Client: What is the target?

Consultant: A DUF7344 domain-containing protein from Halovivax, possibly just one domain of it. The site is mostly helical, with neighbouring loop residues.

Client: The target sequence is: MGNGTSVDQVMEALQNGHRRRVLTAIQEDAPLSVADATRSVAGDSDCGEGRAASVRVMLHHAHLPKLEAMDYICWDREDGTISEGPAWNEIAPFVQQGDGIASEPPVDLLGE

The starting nanobody is: EVQLVESGGGLVQAGGSLRLSCVASGITISTHVMAWYRQPPGNERDWVATIVDDETYYADSVKGRFTVSRDNAKNTLYLQMNSLEPEDTATYYCWDDDRDIWGQGTLVTVSS

Predicted structure:
């Protein structure tokens, strides 16, 4: 577990707006269901039911598996809940900066 | 400038086929989560299909009739629409999840 590897992984997780919103939702309300996470991501700015269905598919098949593989979340498929993962403390400080700052990984994450 | 530009819409008789294209410029979409949506006249924008890597997912209303694919060499996402029905009449939009950007839409009209 090198410093460069951890920074690279944080950057990758934060590249996508849906992943950022999921991480924010976990920080505020964990544990939450996939439905709750979908609602948080698709939420008040959503265009309608069609976006919610698409977000659910993307979370279930792309973003939650990716965050789980990075150890940032735990996904209990029996309970249908998601929560903070074993490496949560590595990413949590960057989640608290809000949606706008995470559009792209901050350059200062790289130590440049 | 980053853009998604849809094309291939038009008037087609029920039972017919159309292939929509979404050409991306300013970004490379090869590893992005991408989707197609449609907005029927006077209705909300509805999810149609999503592609994650090589895996594809479809709304129940289009499953078996529509196929999403991408050509990385042309930086283009496709929607093949077969067995079209009047209920498929809508403006079709391409969406890139990674950048949260939409195309301008292309109108598909299916006549009985």
């Amino acid at each position: 577990m090198g410093n460069g590897t951890s920074v690279d992984q944080v950057m990758e997780a934060l590249q996508n707006g849906h992943r950022r919103r999921v991480l924010t939702a976990i920080q505020e309300d964990a544990p939450l269901s996939v439905a709750d996470a979908t609602r948080s991501v698709a939420g008040d700015s959503d265009c309608g039911e069609g976006r919610a269905a698409s977000v659910r598919v993307m979370l279930h098949h792309a973003h939650l598996p990716k965050l789980e593989a990075m150890d940032y979340i735990c996904w209990d498929r029996e309970d249908g809940t998601i929560s903070e993962g074993p490496a949560w403390n590595e990413i949590a400080p960057f989640v608290q900066q809000g949606d706008g700052i995470a559009s792209e990984p901050p350059v200062d994450l790289l130590g440049e | 400038e980053v853009q998604l530009v849809e094309s291939g819409g038009g008037l087609v008789q029920a039972g017919g086929s159309l292939r929509l294209s979404c050409v991306a410029s300013g970004i490379t979409i090869s590893t992005h989560v991408m989707a197609w949506y449609r907005q029927p006249p006077g209705n909300e924008r509805d999810w149609v299909a999503t592609i994650v890597d090589d895996e594809t997912y479809y709304a129940d209303s289009v499953k078996g009739r529509f196929t999403v694919s991408r050509d990385n060499a042309k930086n283009t996402l496709y929607l093949q629409m077969n067995s079209l029905e009047p209920e498929d009449t809508a403006t079709y939009y391409c969406w890139d999840d990674d950048r949260d950007i939409w195309g301008q839409g292309t109108l598909v009209t299916v006549s009985s």

Consultant: Numbering runs sequentially along each chain, not by an antibody scheme. All structures and binding changes here are computed, not measured. Each candidate makes swaps in the incumbent, the best binder so far.

Client: Binder Val52, in CDR2, rests against target Ala62. Does p.Val52Tyr leave binding unchanged?

Consultant: No, predicted binding goes down. No reliable pose emerges, perhaps because the ring is too bulky.

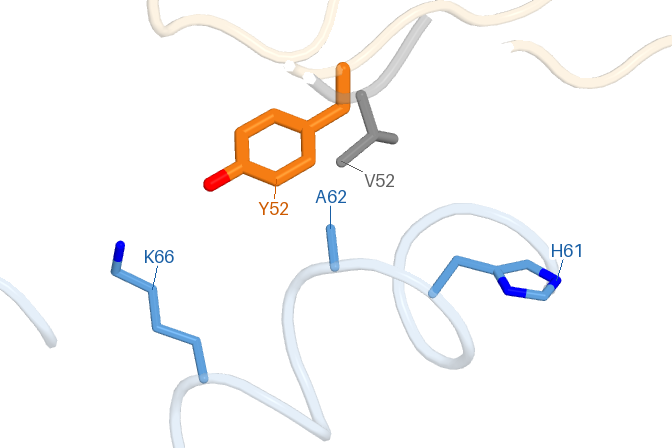
The p.Val52Tyr swap overlaid on the earlier pose near target His61, Ala62 and Lys66, with the old side chain gray, the new orange and the target blue. Here and below, any dashes link polar atoms that lie close in one sampled model; a bond that most other predictions lack is treated as absent in the text.

Client: Binder Thr31, in CDR1, has no stable contact, while Tyr57, in CDR2, lies against target Val57 and His61. How does affinity change with p.Thr31Tyr plus p.Tyr57Phe?

Consultant: Predicted affinity rises, making this the incumbent. Binder Tyr31 stays free and Phe57 keeps both partners, so the hydroxyl seems dispensable. Binder Val52 gains target His61, though Trp47 and Asp97 lose some contacts. Neither swap can be credited alone.

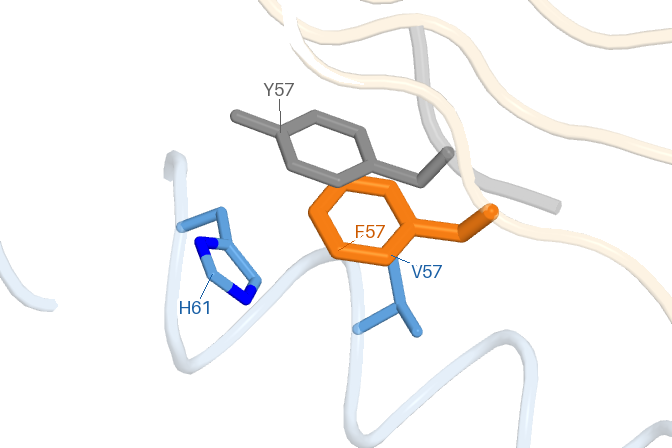
The p.Tyr57Phe swap beside target Val57 and His61.

Client: Binder Ile29, in CDR1, also lacks a stable contact. What happens with p.Ile29Ser?

Consultant: Predicted binding increases, and the swap stays. Ser29 makes no steady contact either, but the pose shifts and binder Asp97 regains a hydrogen bond to target His18 and packing against Met58. The effect is presumably indirect.

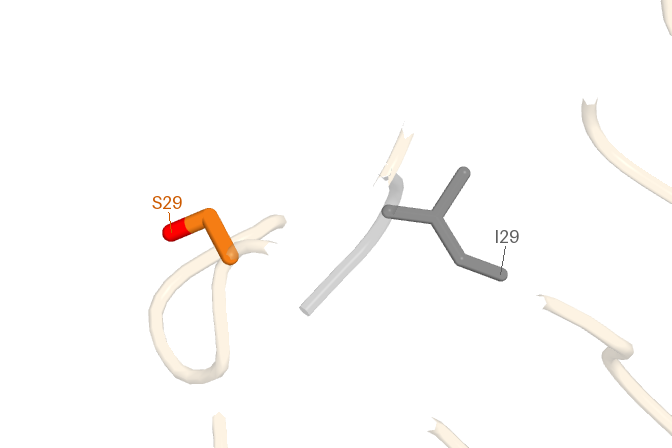
The p.Ile29Ser swap, with no target residue close enough to draw.

Client: Binder Asp97, in CDR3, hydrogen-bonds to target Asn16, His18 and His63 and touches Met58. Following p.Asp97Gly, how does the candidate compare?

Consultant: It is predicted to bind far worse than the incumbent. Glycine keeps only a backbone bond to target Asn16, and binder Val33, Thr50 and Trp95 lose contacts as the pose moves. The carboxylate probably anchors this polar cluster.

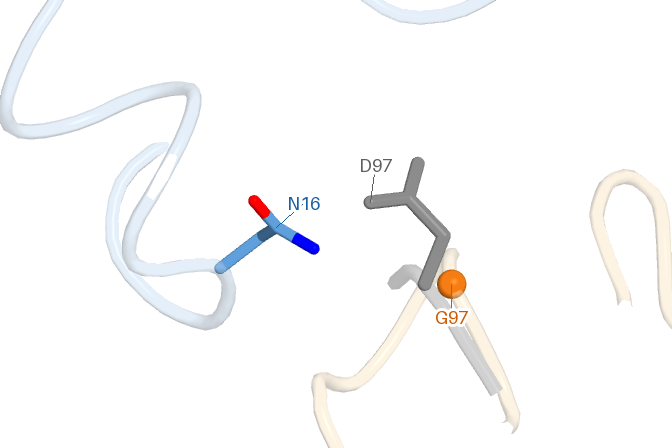
The p.Asp97Gly swap beside target Asn16.

Client: Binder Val52 now touches target His61 and Ala62. Does p.Val52Ser favour binding or disfavour it?

Consultant: The prediction disfavours it. The binder adopts a different pose, with serine hydrogen-bonding to target Asn16. That bond apparently cannot replace valine's nonpolar packing.

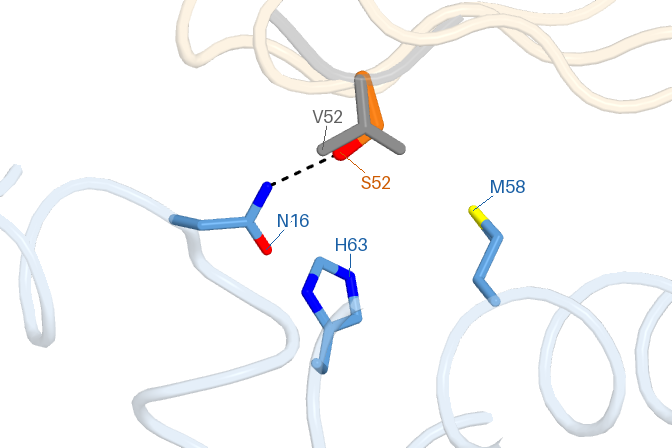
The p.Val52Ser swap with target Asn16, Met58 and His63.

Client: At that same contact, is p.Val52Trp affinity-enhancing, affinity-reducing or neutral?

Consultant: Strongly affinity-reducing, by prediction, with no dependable pose. As with tyrosine, there may be too little room.

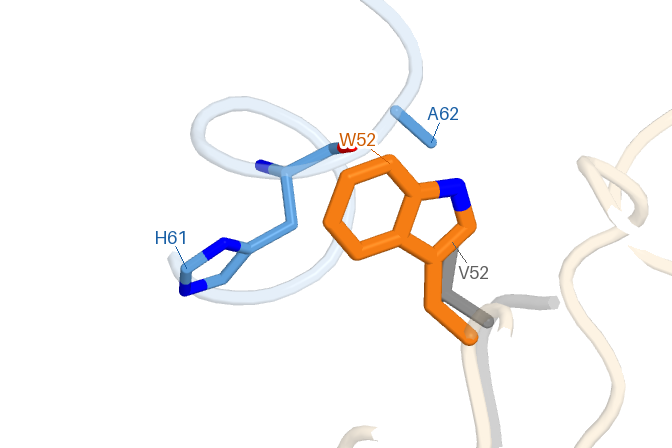
The p.Val52Trp swap beside target His61 and Ala62.

Client: Does trimming that valine with p.Val52Ala leave binding unchanged?

Consultant: No, predicted binding drops sharply. Alanine only grazes target Val57, the pose shifts, and binder Tyr37, Phe57 and Trp95 lose their holds on target Ser54, His61 and His18, respectively. Valine's size seems to matter as well as its hydrophobicity.

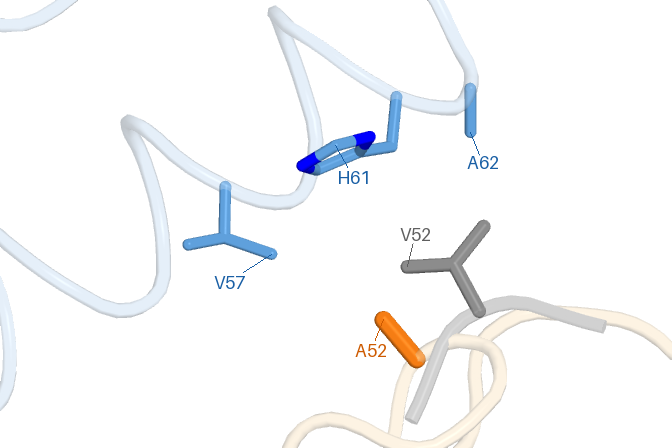
The p.Val52Ala swap with target Val57, His61 and Ala62.

Client: Binder Asp98, in CDR3, just brushes target Asn16. Describe the change with p.Asp98His.

Consultant: Predicted affinity falls. Histidine brushes target Gln15 instead, and in the shifted pose binder Val52 loses target Ala62 and binder Asp97 loses target Met58. The negative charge may matter despite so light a contact.

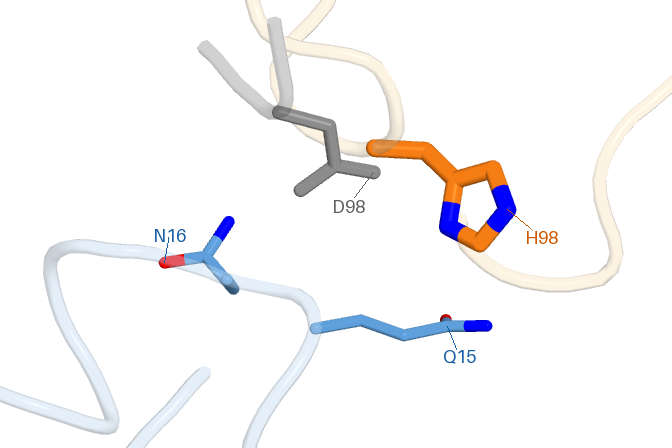
The p.Asp98His swap beside target Gln15 and Asn16.

Client: Binder His32, in CDR1, has no consistent partner. Suppose I introduce p.His32Asp?

Consultant: Predicted binding increases, giving a new incumbent. The pose shifts and aspartate just reaches target Lys66. Opposite charges may help, though so faint a contact is an incomplete explanation.

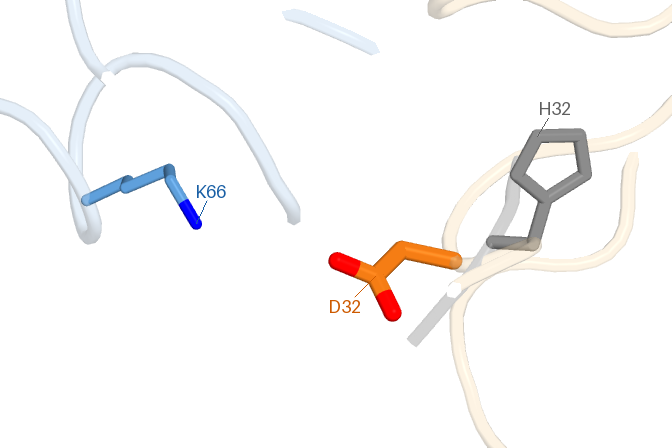
The p.His32Asp swap near target Lys66.

Client: In this incumbent, binder Asp98 hydrogen-bonds to target Asn16 and forms a salt bridge with Arg19. How does p.Asp98Met compare?

Consultant: It is expected to bind worse. Methionine merely skims target Gln15 and Asn16. Being uncharged, it cannot keep the salt bridge, which likely explains the loss.

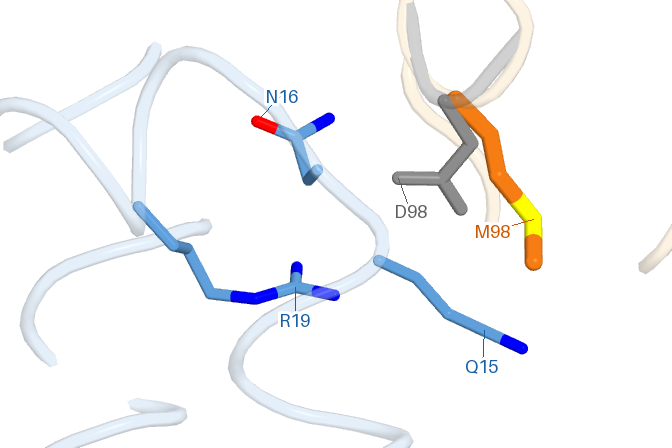
The p.Asp98Met swap with target Gln15, Asn16 and Arg19.

Client: Does pairing p.Val52Ser with p.Asp98Met favour binding? Those positions hold target His61 and Ala62, and Asn16 and Arg19, respectively.

Consultant: The prediction strongly disfavours it, and no credible pose appears. Weakening a nonpolar and a charged contact together probably leaves too little to orient the binder.

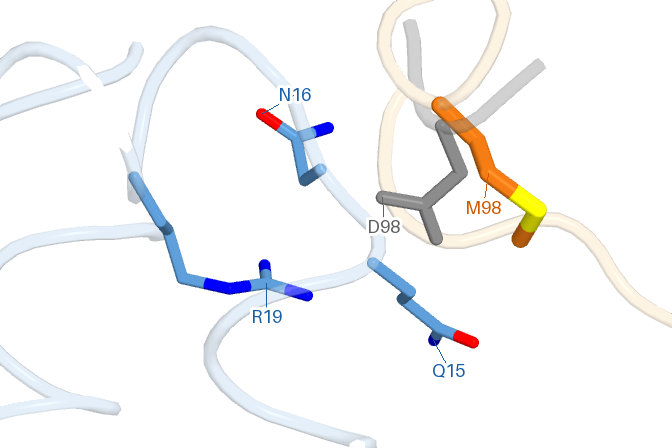
The p.Asp98Met swap from this pair, with target Gln15, Asn16 and Arg19.

Client: Binder Val33, in CDR1, sits against target Met58. How would you classify p.Val33Asp?

Consultant: As strongly affinity-reducing in the predictions. Aspartate hydrogen-bonds to target Asn16 and His63 and touches His18 and Met58, while binder Tyr31 and Tyr37 gain contacts. But the pose shifts, pulling binder Trp47 off target Gly50 and Ala53, and binder Thr50 off target Val57. The new bonds seemingly cannot repay lost packing and a charge beside methionine.

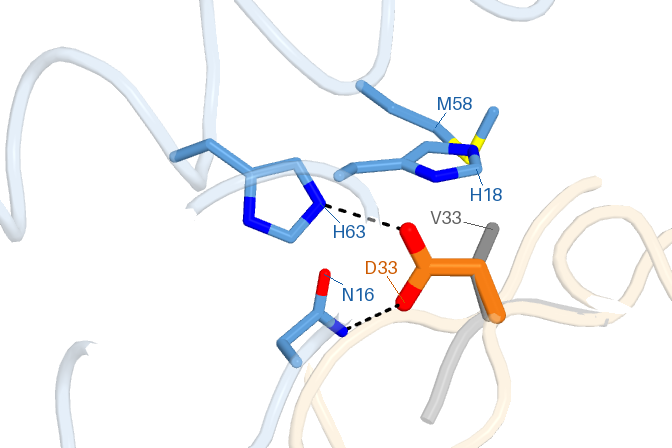
The p.Val33Asp swap with target Asn16, His18, Met58 and His63.

Client: Binder Asp100, in CDR3, has no lasting target contact. Does p.Asp100Asn leave binding unchanged?

Consultant: No, predicted binding falls steeply. Asparagine has no steady partner either, and binder Asp97 even gains a backbone bond to target Asn16. The contacts don't explain this result.

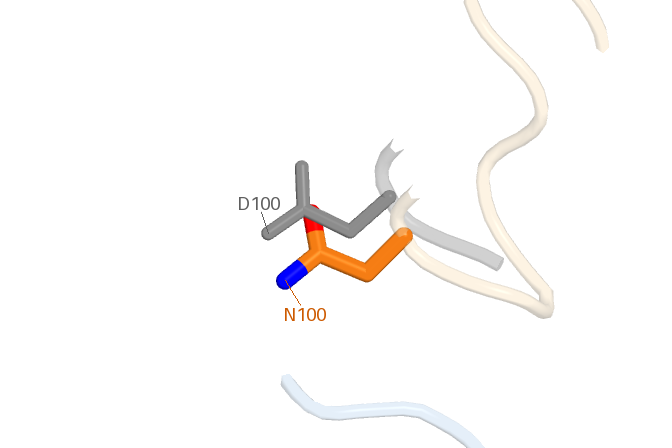
The p.Asp100Asn swap, with no target residue close enough to draw.

Client: Binder Val52 still touches target His61 and Ala62. What does p.Val52Ser alone do to the present incumbent?

Consultant: Predicted affinity falls a long way, with no trustworthy pose. Serine again seems too small and polar, and this swap could by itself account for the earlier pair's result.

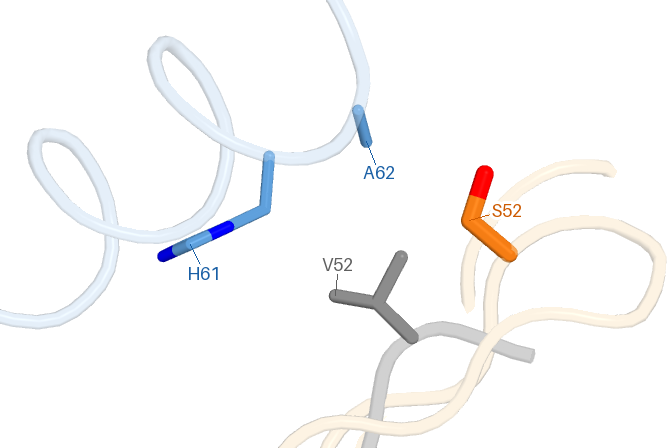
The p.Val52Ser swap beside target His61 and Ala62.

Client: What happens with p.Val33Asp plus p.Asp98Met, replacing the residues that meet target Met58, and Asn16 and Arg19, respectively?

Consultant: Predicted binding decreases greatly. In a different pose, binder Asp33 bonds to target Asn16 and His63 and touches Met58, while binder Met98 lies against target Gly17 and His18. Each swap was unfavourable alone, and the new contacts apparently don't offset losing the salt bridge.

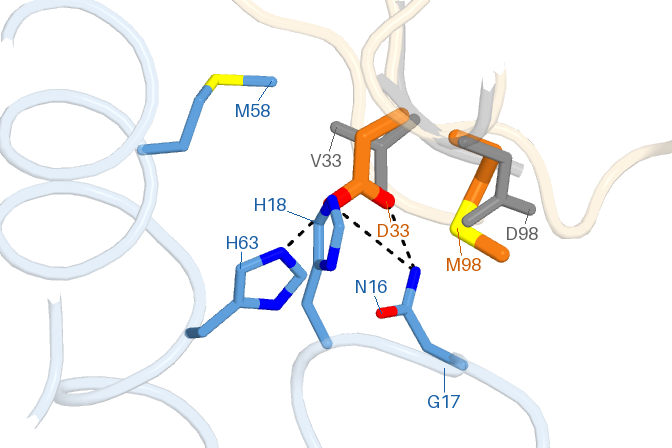
The p.Val33Asp and p.Asp98Met swaps with target Asn16, Gly17, His18, Met58 and His63.

Client: Following p.Asp98Arg, at that same contact with target Asn16 and Arg19, how does the candidate compare?

Consultant: It is predicted to bind far worse. Arginine hydrogen-bonds to target Gln15, and binder Glu44 to the backbone of target Gly48, but the salt bridge is gone. A positive charge near target Arg19 is probably repelled.

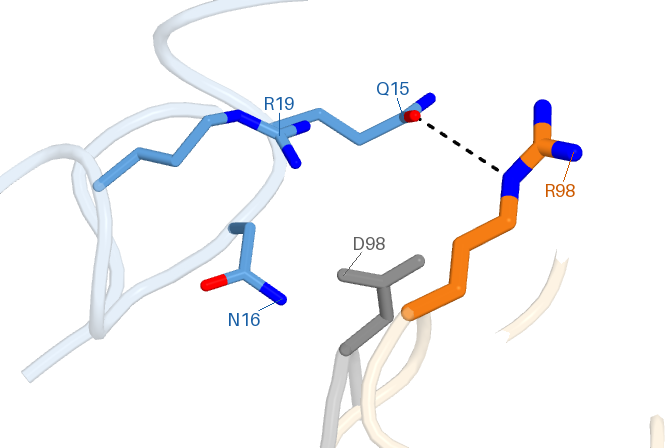
The p.Asp98Arg swap with target Gln15, Asn16 and Arg19.

Client: Which design is best overall?

Consultant: The one carrying p.Ile29Ser, p.Thr31Tyr, p.His32Asp and p.Tyr57Phe. It is predicted to bind far better than the start, with moderate confidence in its interface.

Its sequence is: EVQLVESGGGLVQAGGSLRLSCVASGITSSYDVMAWYRQPPGNERDWVATIVDDETFYADSVKGRFTVSRDNAKNTLYLQMNSLEPEDTATYYCWDDDRDIWGQGTLVTVSS

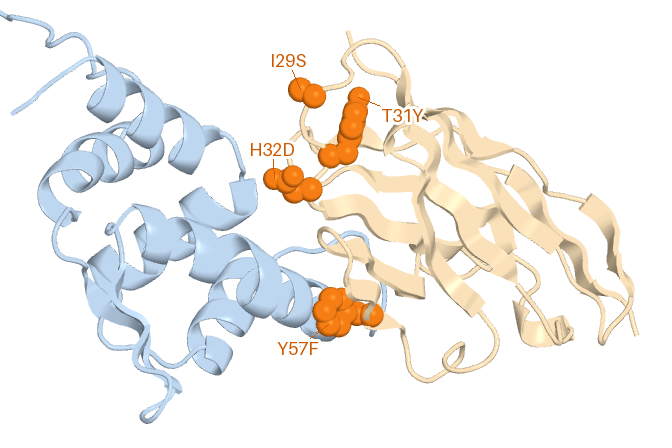
The final complex, target pale blue and binder pale orange, with side chains that differ from the start as orange spheres.

Client: So what does this target want from a binder?

Consultant: The predictions favour acidic side chains at its polar patch: binder Asp97 for target Asn16, His18 and His63, and binder Asp98 for target Asn16 and Arg19. On the helical face, they favour compact hydrophobic ones: binder Val33 against target Met58, and binder Val52 against target His61 and Ala62.

Binder aromatics extend the interface, with Phe57 on target Val57 and His61, and Trp95 on target His18 and Met58. In the framework, binder Trp47 covers target Gly50, Ala53, Ser54 and Val57, and binder Tyr37 bonds to target Ser54, though neither these nor Trp95 were varied.

In the binder, the predictions favour keeping Ser29, Asp32 and Asp100 despite little or no direct contact. They argue against larger or smaller residues at 52, a negative charge at 33, and giving up the acids at 97 and 98, even when new hydrogen bonds appear.